Our starting design is a nanobody, and its target is the RNA 2',3'-cyclic phosphodiesterase of Pseudoalteromonas luteoviolacea. Every structure and binding outcome here is a computer model's prediction, not a measurement.

Target: MATRRLFFGIGLDEQATSTIQQWLSRSVAHHQPPTLARNWHITLAFLAQVDTPTTDALIEFAEQLKGAPFELQFSQSGYWAHNGIFYLPPAPSDALGSLAAPLRALSEQWQLYTNPYPYSPHITLFRNHKPTPQVRAPMTPFTLTVTKFHLYHSHSSQDGLHYTPIASFGLSA

Starting nanobody: DVQLQESGGGLVQAGGSLRLSCAASGSILGKLVAGWWRQAPGKEREFVARIIRGRSILLADSVKGRFTISIDSAENTLALQMNRLKPEDTAVYYCFAATPSEYWGQGTQVTVSS

Computed backbone of the complex, before any changes:
């Protein structure tokens, strides 16, 4: 069966994207281009290569999840030296954890992908950037309102990497 | 709520066959992730097989070529056909269904004698 590289994630809005782009341009010294802004997201659960019947089951499962919209606060950056990832973590959020947990658990339960590490939500801005980008001024804090999440297809075309939502799921109270 | 009930276990000689069945409450097995795990005495529960949407099948390496998993839509049951059984297949076999919650049956004993 044909498979696609899939993950569940939360996209950014235009204000969050613009805030990050302005901060990177004005206040962060870097040697490499950042990751593509069109692809900025917070991963909820990585699923790896997934066939069509499983994709349909994932969509049905996600449509049954319940949760209210919530907000994420971003004010700090982080860096993982071993792989050169420079990232933005949100402030801790019980709502985000509660959304991610069933999605991450189902990936192991369904024998798709097993992530051995605790959930560490973040927006990746650079990969393989060593030493860390130099932050010359703090970012302007911003809030991301999360009202939906997506099942993304990770694929490459002639113009680079794309994360394309193939299904979207609303959060409502 | 999903309720699961296994049947078909028993004693069989090595090389023999058994067919396990799992009945689910409601007609949802073809829309769920459903499968089988087993637990031998003194060991942790191990994965045997699962089927997603009645079509996407994964079998554990230890049972590939010997076991078959299927859904019988007419009977609304999940089946595990076990052929060429070995003593190391001796275990309690548990049916499961995975949604936002896990549902497990009570288990059925399979004993394979030499």
């Amino acid at each position: 069966m044909a498979t696609r590289r899939l993950f569940f994630g939360i996209g950014l809005d235009e204000q969050a994207t613009s805030t990050i782009q302005q901060w990177l341009s004005r206040s962060v010294a870097h040697h490499q281009p950042p990751t593509l802004a069109r692809n900025w997201h917070i991963t909820l659960a990585f699923l790896a290569q997934v066939d069509t019947p499983t994709t349909d089951a994932l969509i049905e499962f996600a449509e049954q999840l319940k949760g209210a919209p919530f907000e994420l606060q971003f004010s700090q950056s982080g860096y993982w030296a071993h792989n050169g990832i420079f990232y933005l973590p949100p402030a801790p959020s019980d709502a985000l954890g509660s959304l991610a947990a069933p999605l991450r658990a189902l990936s192991e339960q369904w024998q798709l992908y097993t992530n051995p590490y605790p959930y560490s939500p973040h927006i990746t801005l650079f990969r393989n950037h060593k030493p860390t980008p130099q932050v010359r001024a703090p970012m302007t804090p911003f809030t991301l309102t999360v009202t939906k999440f997506h099942l993304y297809h990770s694929h490459s075309s002639q113009d680079g990497l794309h994360y394309t939502p193939i299904a979207s799921f609303g959060l409502s109270a | 709520d999903v309720q699961l009930q296994e049947s078909g276990g028993g004693l069989v000689q090595a090389g023999g066959s058994l067919r396990l069945s799992c009945a689910a409450s409601g007609s949802i097995l073809g829309k769920l992730v459903a499968g089988w795990w087993r637990q031998a005495p003194g060991k942790e529960r191990e994965f045997v097989a699962r089927i997603i949407r009645g079509r996407s099948i994964l079998l554990a390496d230890s049972v590939k070529g010997r076991f078959t998993i299927s859904i019988d839509s007419a009977e609304n049951t999940l089946a595990l056909q076990m052929n060429r059984l070995k003593p190391e297949d001796t275990a309690v076999y548990y049916c499961f269904a995975a949604t936002p919650s896990e549902y497990w049956g009570q288990g059925t004993q399979v004993t394979v004698s030499s």

Numbering is sequential along each chain, with no antibody scheme. The nanobody sits against a largely helical patch. Its V33, I52 and A98 gather around target W110, whose backbone takes a hydrogen bond from binder R50. In CDR2, R53 forms a salt bridge with target E60, and S56 hydrogen-bonds to target D51. Each step changes the best design so far.

## Step 1: Positions 100 and 101

With P100L and S101R in CDR3, the modelled interaction gets stronger, and we keep both. The proline only grazes target F61 and L65, whereas leucine rests against both and Q64. Position 101 makes no lasting contact either way, so leucine's longer hydrophobic reach is the likelier explanation.

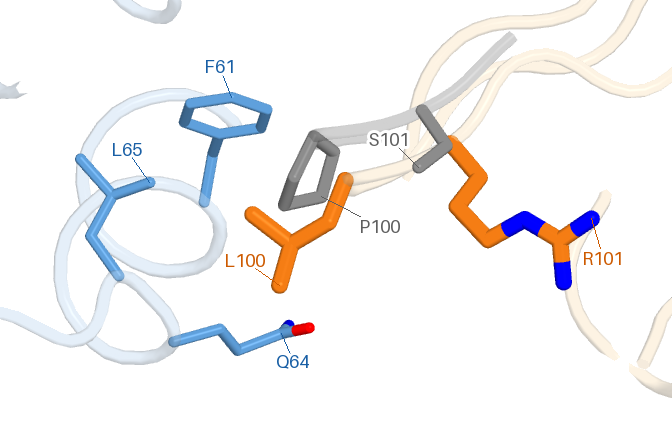
P100L and S101R beside target F61, Q64 and L65, with old side chains gray, new ones orange and target residues blue. These views use one predicted model apiece and draw its polar contacts as dashes; the discussion ignores those that don't recur across predictions.

## Step 2: Positions 32, 55 and 56

L32H, R55Y and S56P together rank far lower and are dropped. The model cannot place this variant reliably. Beforehand, L32 lies against target A57 and E60, R55 against P53, and S56 hydrogen-bonds to D51 and T54. Proline lacks serine's hydroxyl, one possible cause among several.

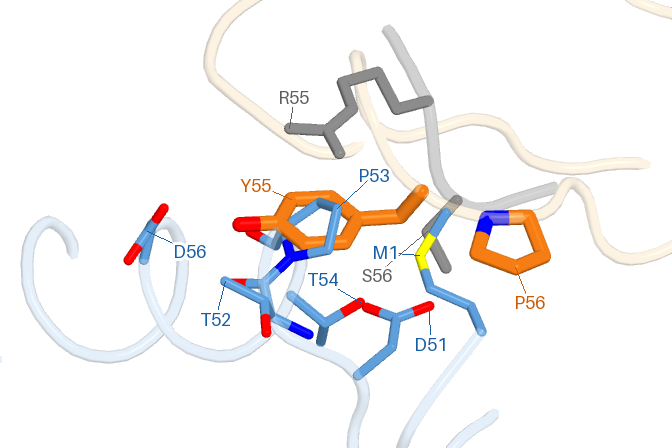
R55Y and S56P, overlaid on the earlier pose, near target D51, P53 and T54.

## Step 3: Positions 32 and 58

L32G with L58F is predicted to impair binding severely, so both leucines stay. No dependable pose emerges. Glycine removes the CDR1 side chain covering target A57 and E60, while phenylalanine puts a rigid ring where leucine meets target Q111. Either could be responsible.

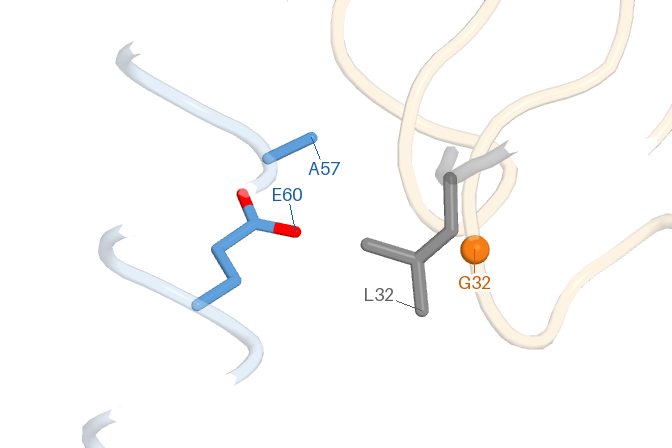
L32G with target A57 and E60.

## Step 4: Positions 53 and 56

R53N and S56N, both in CDR2, score far below the best design so far and are discarded. The placement becomes uncertain. Short, neutral asparagine cannot reproduce arginine's salt bridge to target E60, and at 56 it may not suit serine's hydrogen bonds to target D51 and T54.

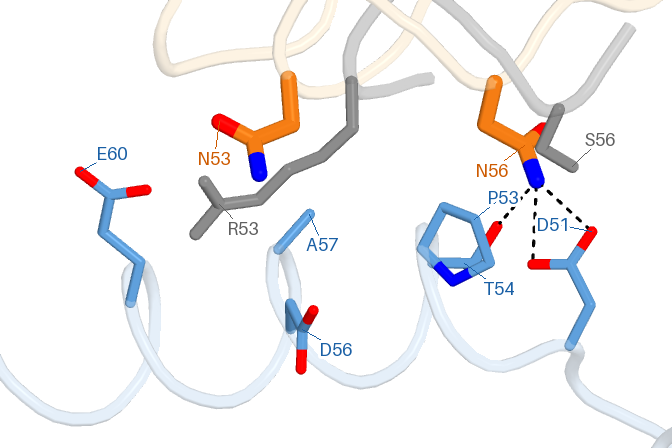
R53N and S56N near target D51, T54, D56 and E60.

## Step 5: Positions 29 and 31

L29F and K31R in CDR1 are predicted to be beneficial, and both carry forward. Lysine only brushes target E60, but arginine forms a salt bridge, plausibly through its longer reach. Position 29 stays off the interface, while binder L32 gains contact with target F61 and W110. We cannot separate the two changes' contributions.

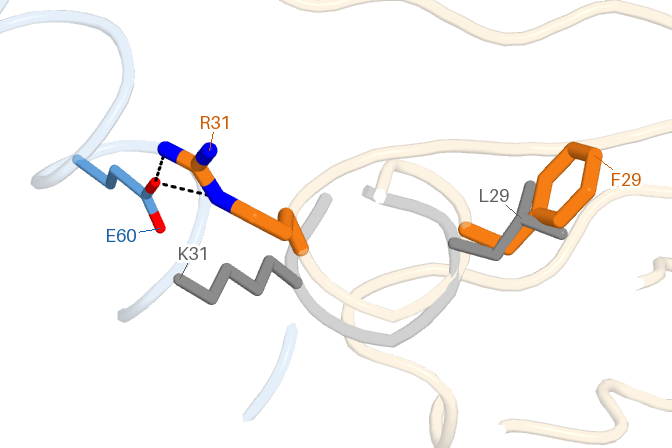
K31R and L29F with target E60.

## Step 6: Positions 53, 56 and 98

Under R53E, S56L and A98V, the modelled interaction gets much weaker, and none is kept. There is no trustworthy pose to inspect. Glutamate would probably be repelled by target D56 and E60, leucine cannot replace serine's hydrogen bonds, and valine adds bulk near target Q109.

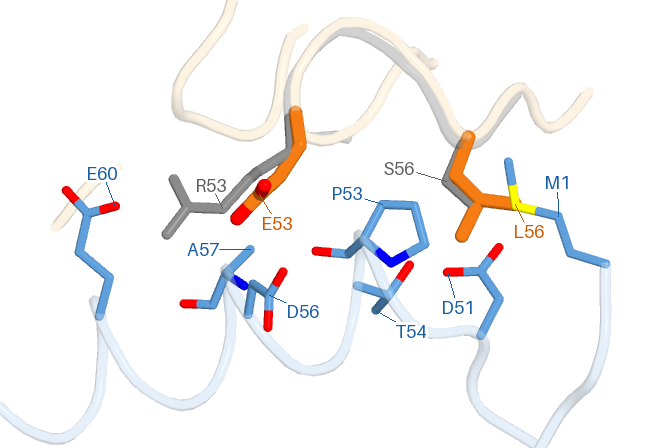
R53E and S56L, overlaid on the earlier pose, near target D51, T54, D56 and E60.

## Step 7: Positions 50, 55 and 96

R50M, R55Y and F96S are predicted to be strongly deleterious, and we leave them behind. The model finds no convincing arrangement. Methionine cannot supply arginine's hydrogen bond to the target W110 backbone, serine removes the ring lying against target Q109, and tyrosine alters the side chain facing target P53. Any of these may matter.

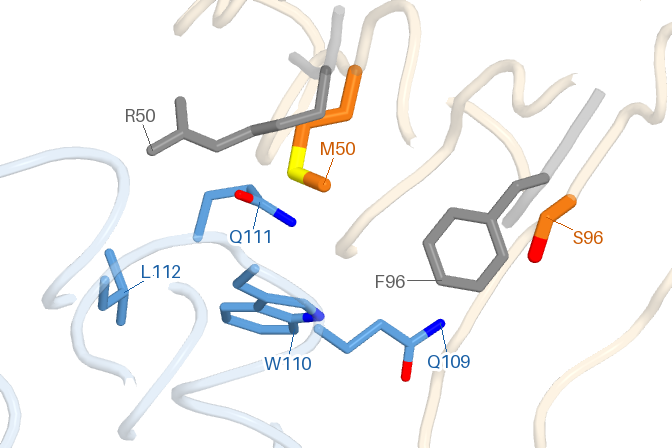
R50M and F96S near target Q109, W110 and Q111.

## Step 8: Positions 98, 99 and 102

A98G, T99L and E102L in CDR3 rank higher and join the design. Where threonine skims target F61, leucine nestles among A57, E60, F61 and W110, although binder L32 loses its contacts with the first three. L102 stays against target Q109 without glutamate's hydrogen bond, and G98 makes no steady contact. Better hydrophobic coverage may explain the gain.

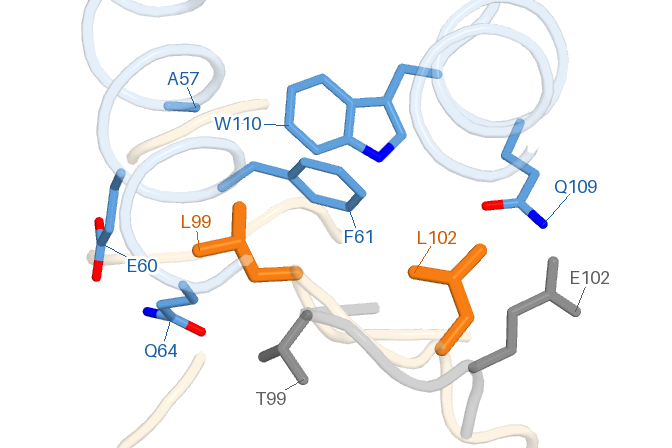
T99L and E102L with target A57, E60, F61, Q109 and W110.

## Step 9: Positions 98 and 99

G98A and L99Y score far below the best design so far, which stands. Alanine reaches target W110, but tyrosine gives up leucine's snug fit and only grazes target E60 and F61. Binder L32 regains A57 and E60, while L100 loses F61. The ring seems a poor fit in this pose.

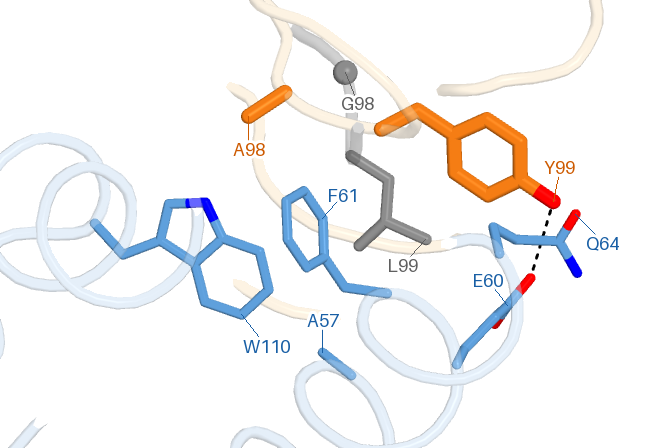
L99Y and G98A near target A57, E60, F61 and W110.

## Step 10: Positions 31, 58 and 98

R31K, L58Y and G98A rank far lower, and we set them aside. The variant has no reliable placement. Beforehand, R31 only brushes target E60, L58 touches target Q111 and G98 has no lasting partner, which does little to explain the drop.

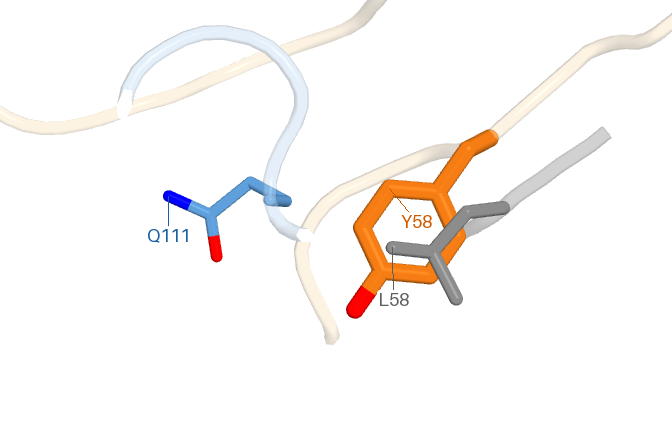
L58Y with target Q111.

## Step 11: Positions 31, 58 and 99

R31K, L58Y and L99Y are predicted to impair binding sharply and are not retained. Again the pose is unresolved. Losing leucine's fit against target F61 and W110 could contribute, but so could the two changes shared with step 10.

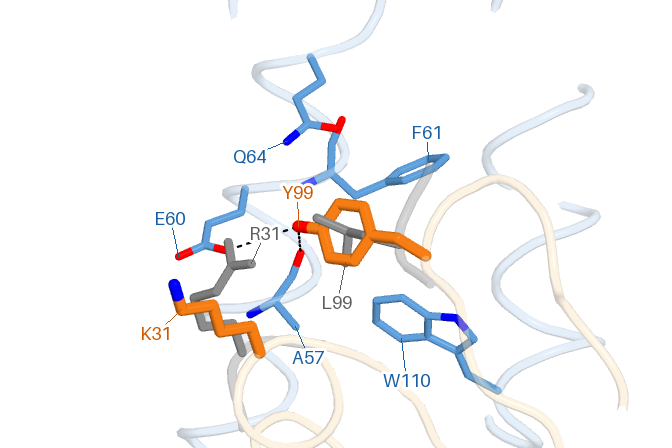
L99Y and R31K near target E60, F61 and W110.

## Step 12: Positions 53 and 99

With R53K and L99T, the modelled interaction gets weaker, so neither stays. Lysine preserves arginine's contacts, including the salt bridge to target E60. Threonine, however, only skims target F61, and binder L32 recovers just A57. That points to lost coverage at 99, though lysine is not cleared.

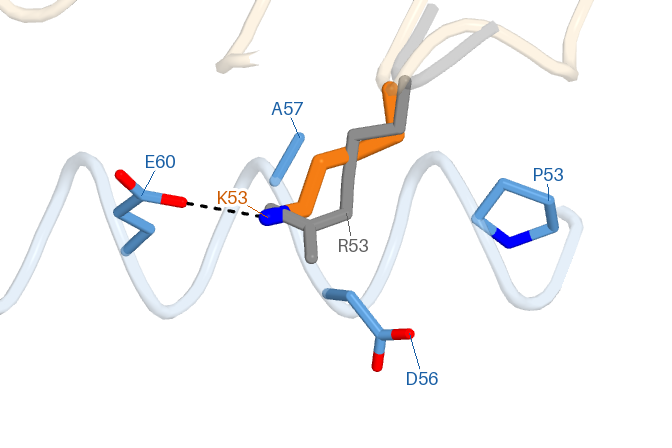
R53K with target P53, D56, A57 and E60.

## Step 13: Positions 58, 98 and 99

L58Y, G98A and L99Y are predicted to improve binding, and all are adopted. The pose shifts. Position 58 leaves target Q111, and its tyrosine hydrogen-bonds to target D51 and T54. A98 meets target W110, while Y99 only grazes E60 and Q64. Binder L32 regains target A57, E60 and F61, as binder I52 loses W110 and R53 loses P53 and A57.

This is step 9 plus L58Y, so that change makes the difference here, probably by anchoring the new pose through its hydroxyl.

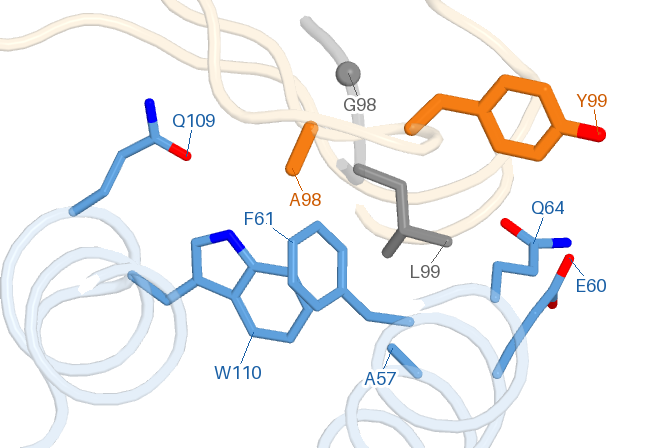
L99Y and G98A near target E60, F61, Q64 and W110.

## Step 14: Positions 58 and 96

Y58P with F96L ranks far lower, so we keep both aromatic residues. The model cannot settle on a pose. Proline removes the hydrogen bonds to target D51 and T54 and may distort CDR2, while leucine offers target Q109 less surface.

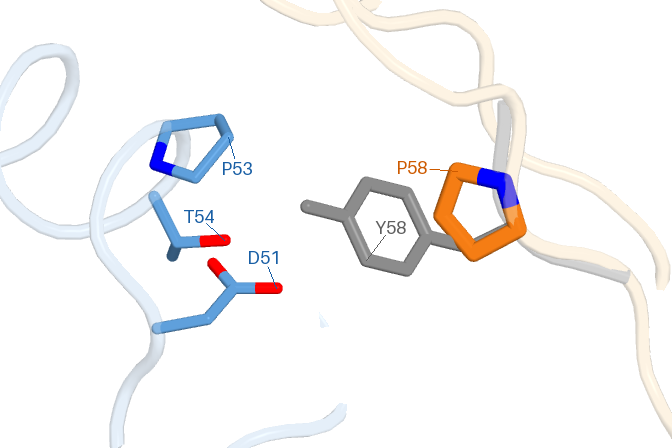
Y58P, overlaid on the earlier pose, near target D51, P53 and T54.

## Step 15: Positions 31 and 99

R31K and Y99T are predicted to be highly deleterious and are rejected. No credible pose remains. Both original residues only brush target E60, with Y99 also near Q64, so contacts do not explain this. Every variant carrying R31K fares badly, but it never appears alone.

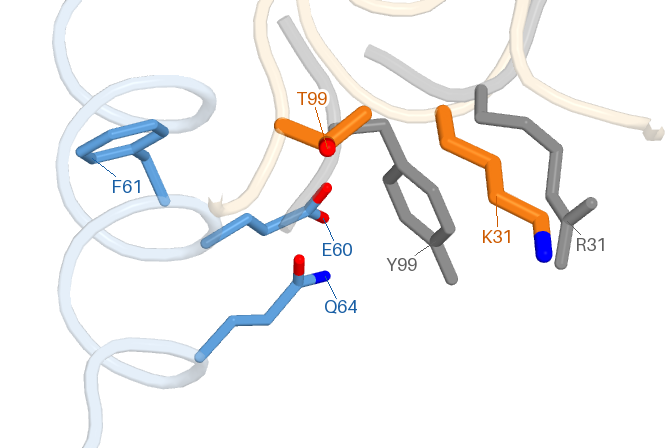
Y99T and R31K near target E60, F61 and Q64.

## What the predictions favor

The overall best comes from step 13. It ranks far higher than the start, with a confidently predicted interface.

Final nanobody: DVQLQESGGGLVQAGGSLRLSCAASGSIFGRLVAGWWRQAPGKEREFVARIIRGRSIYLADSVKGRFTISIDSAENTLALQMNRLKPEDTAVYYCFAAYLRLYWGQGTQVTVSS

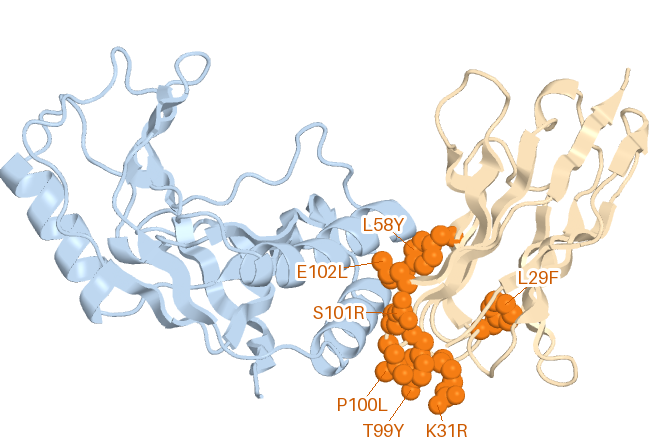
The final complex, with the target pale blue, the binder pale orange and side chains differing from the start as orange spheres.

The predictions favor hydrophobic cover for target F61 and W110, supplied by binder L32, V33, A98 and L102, with L100 against target Q64. Target Q109 is surrounded by aromatic W37, F96 and W104. Acidic residues pair with positive charges: binder R53 with target E60, and framework R45 with target E108. Hydrogen bonds secure both ends of the patch, from binder Y58 to target D51 and T54, and from binder R50 to target Q111 and the W110 backbone.

They argue against proline in CDR2, losing the positive charge at binder 50 or 53, replacing L32, shrinking F96 and returning to lysine at 31, though each of these comes bundled with other changes. Finally, judge positions together: binder Y99 is favored only alongside Y58, A98 and R31.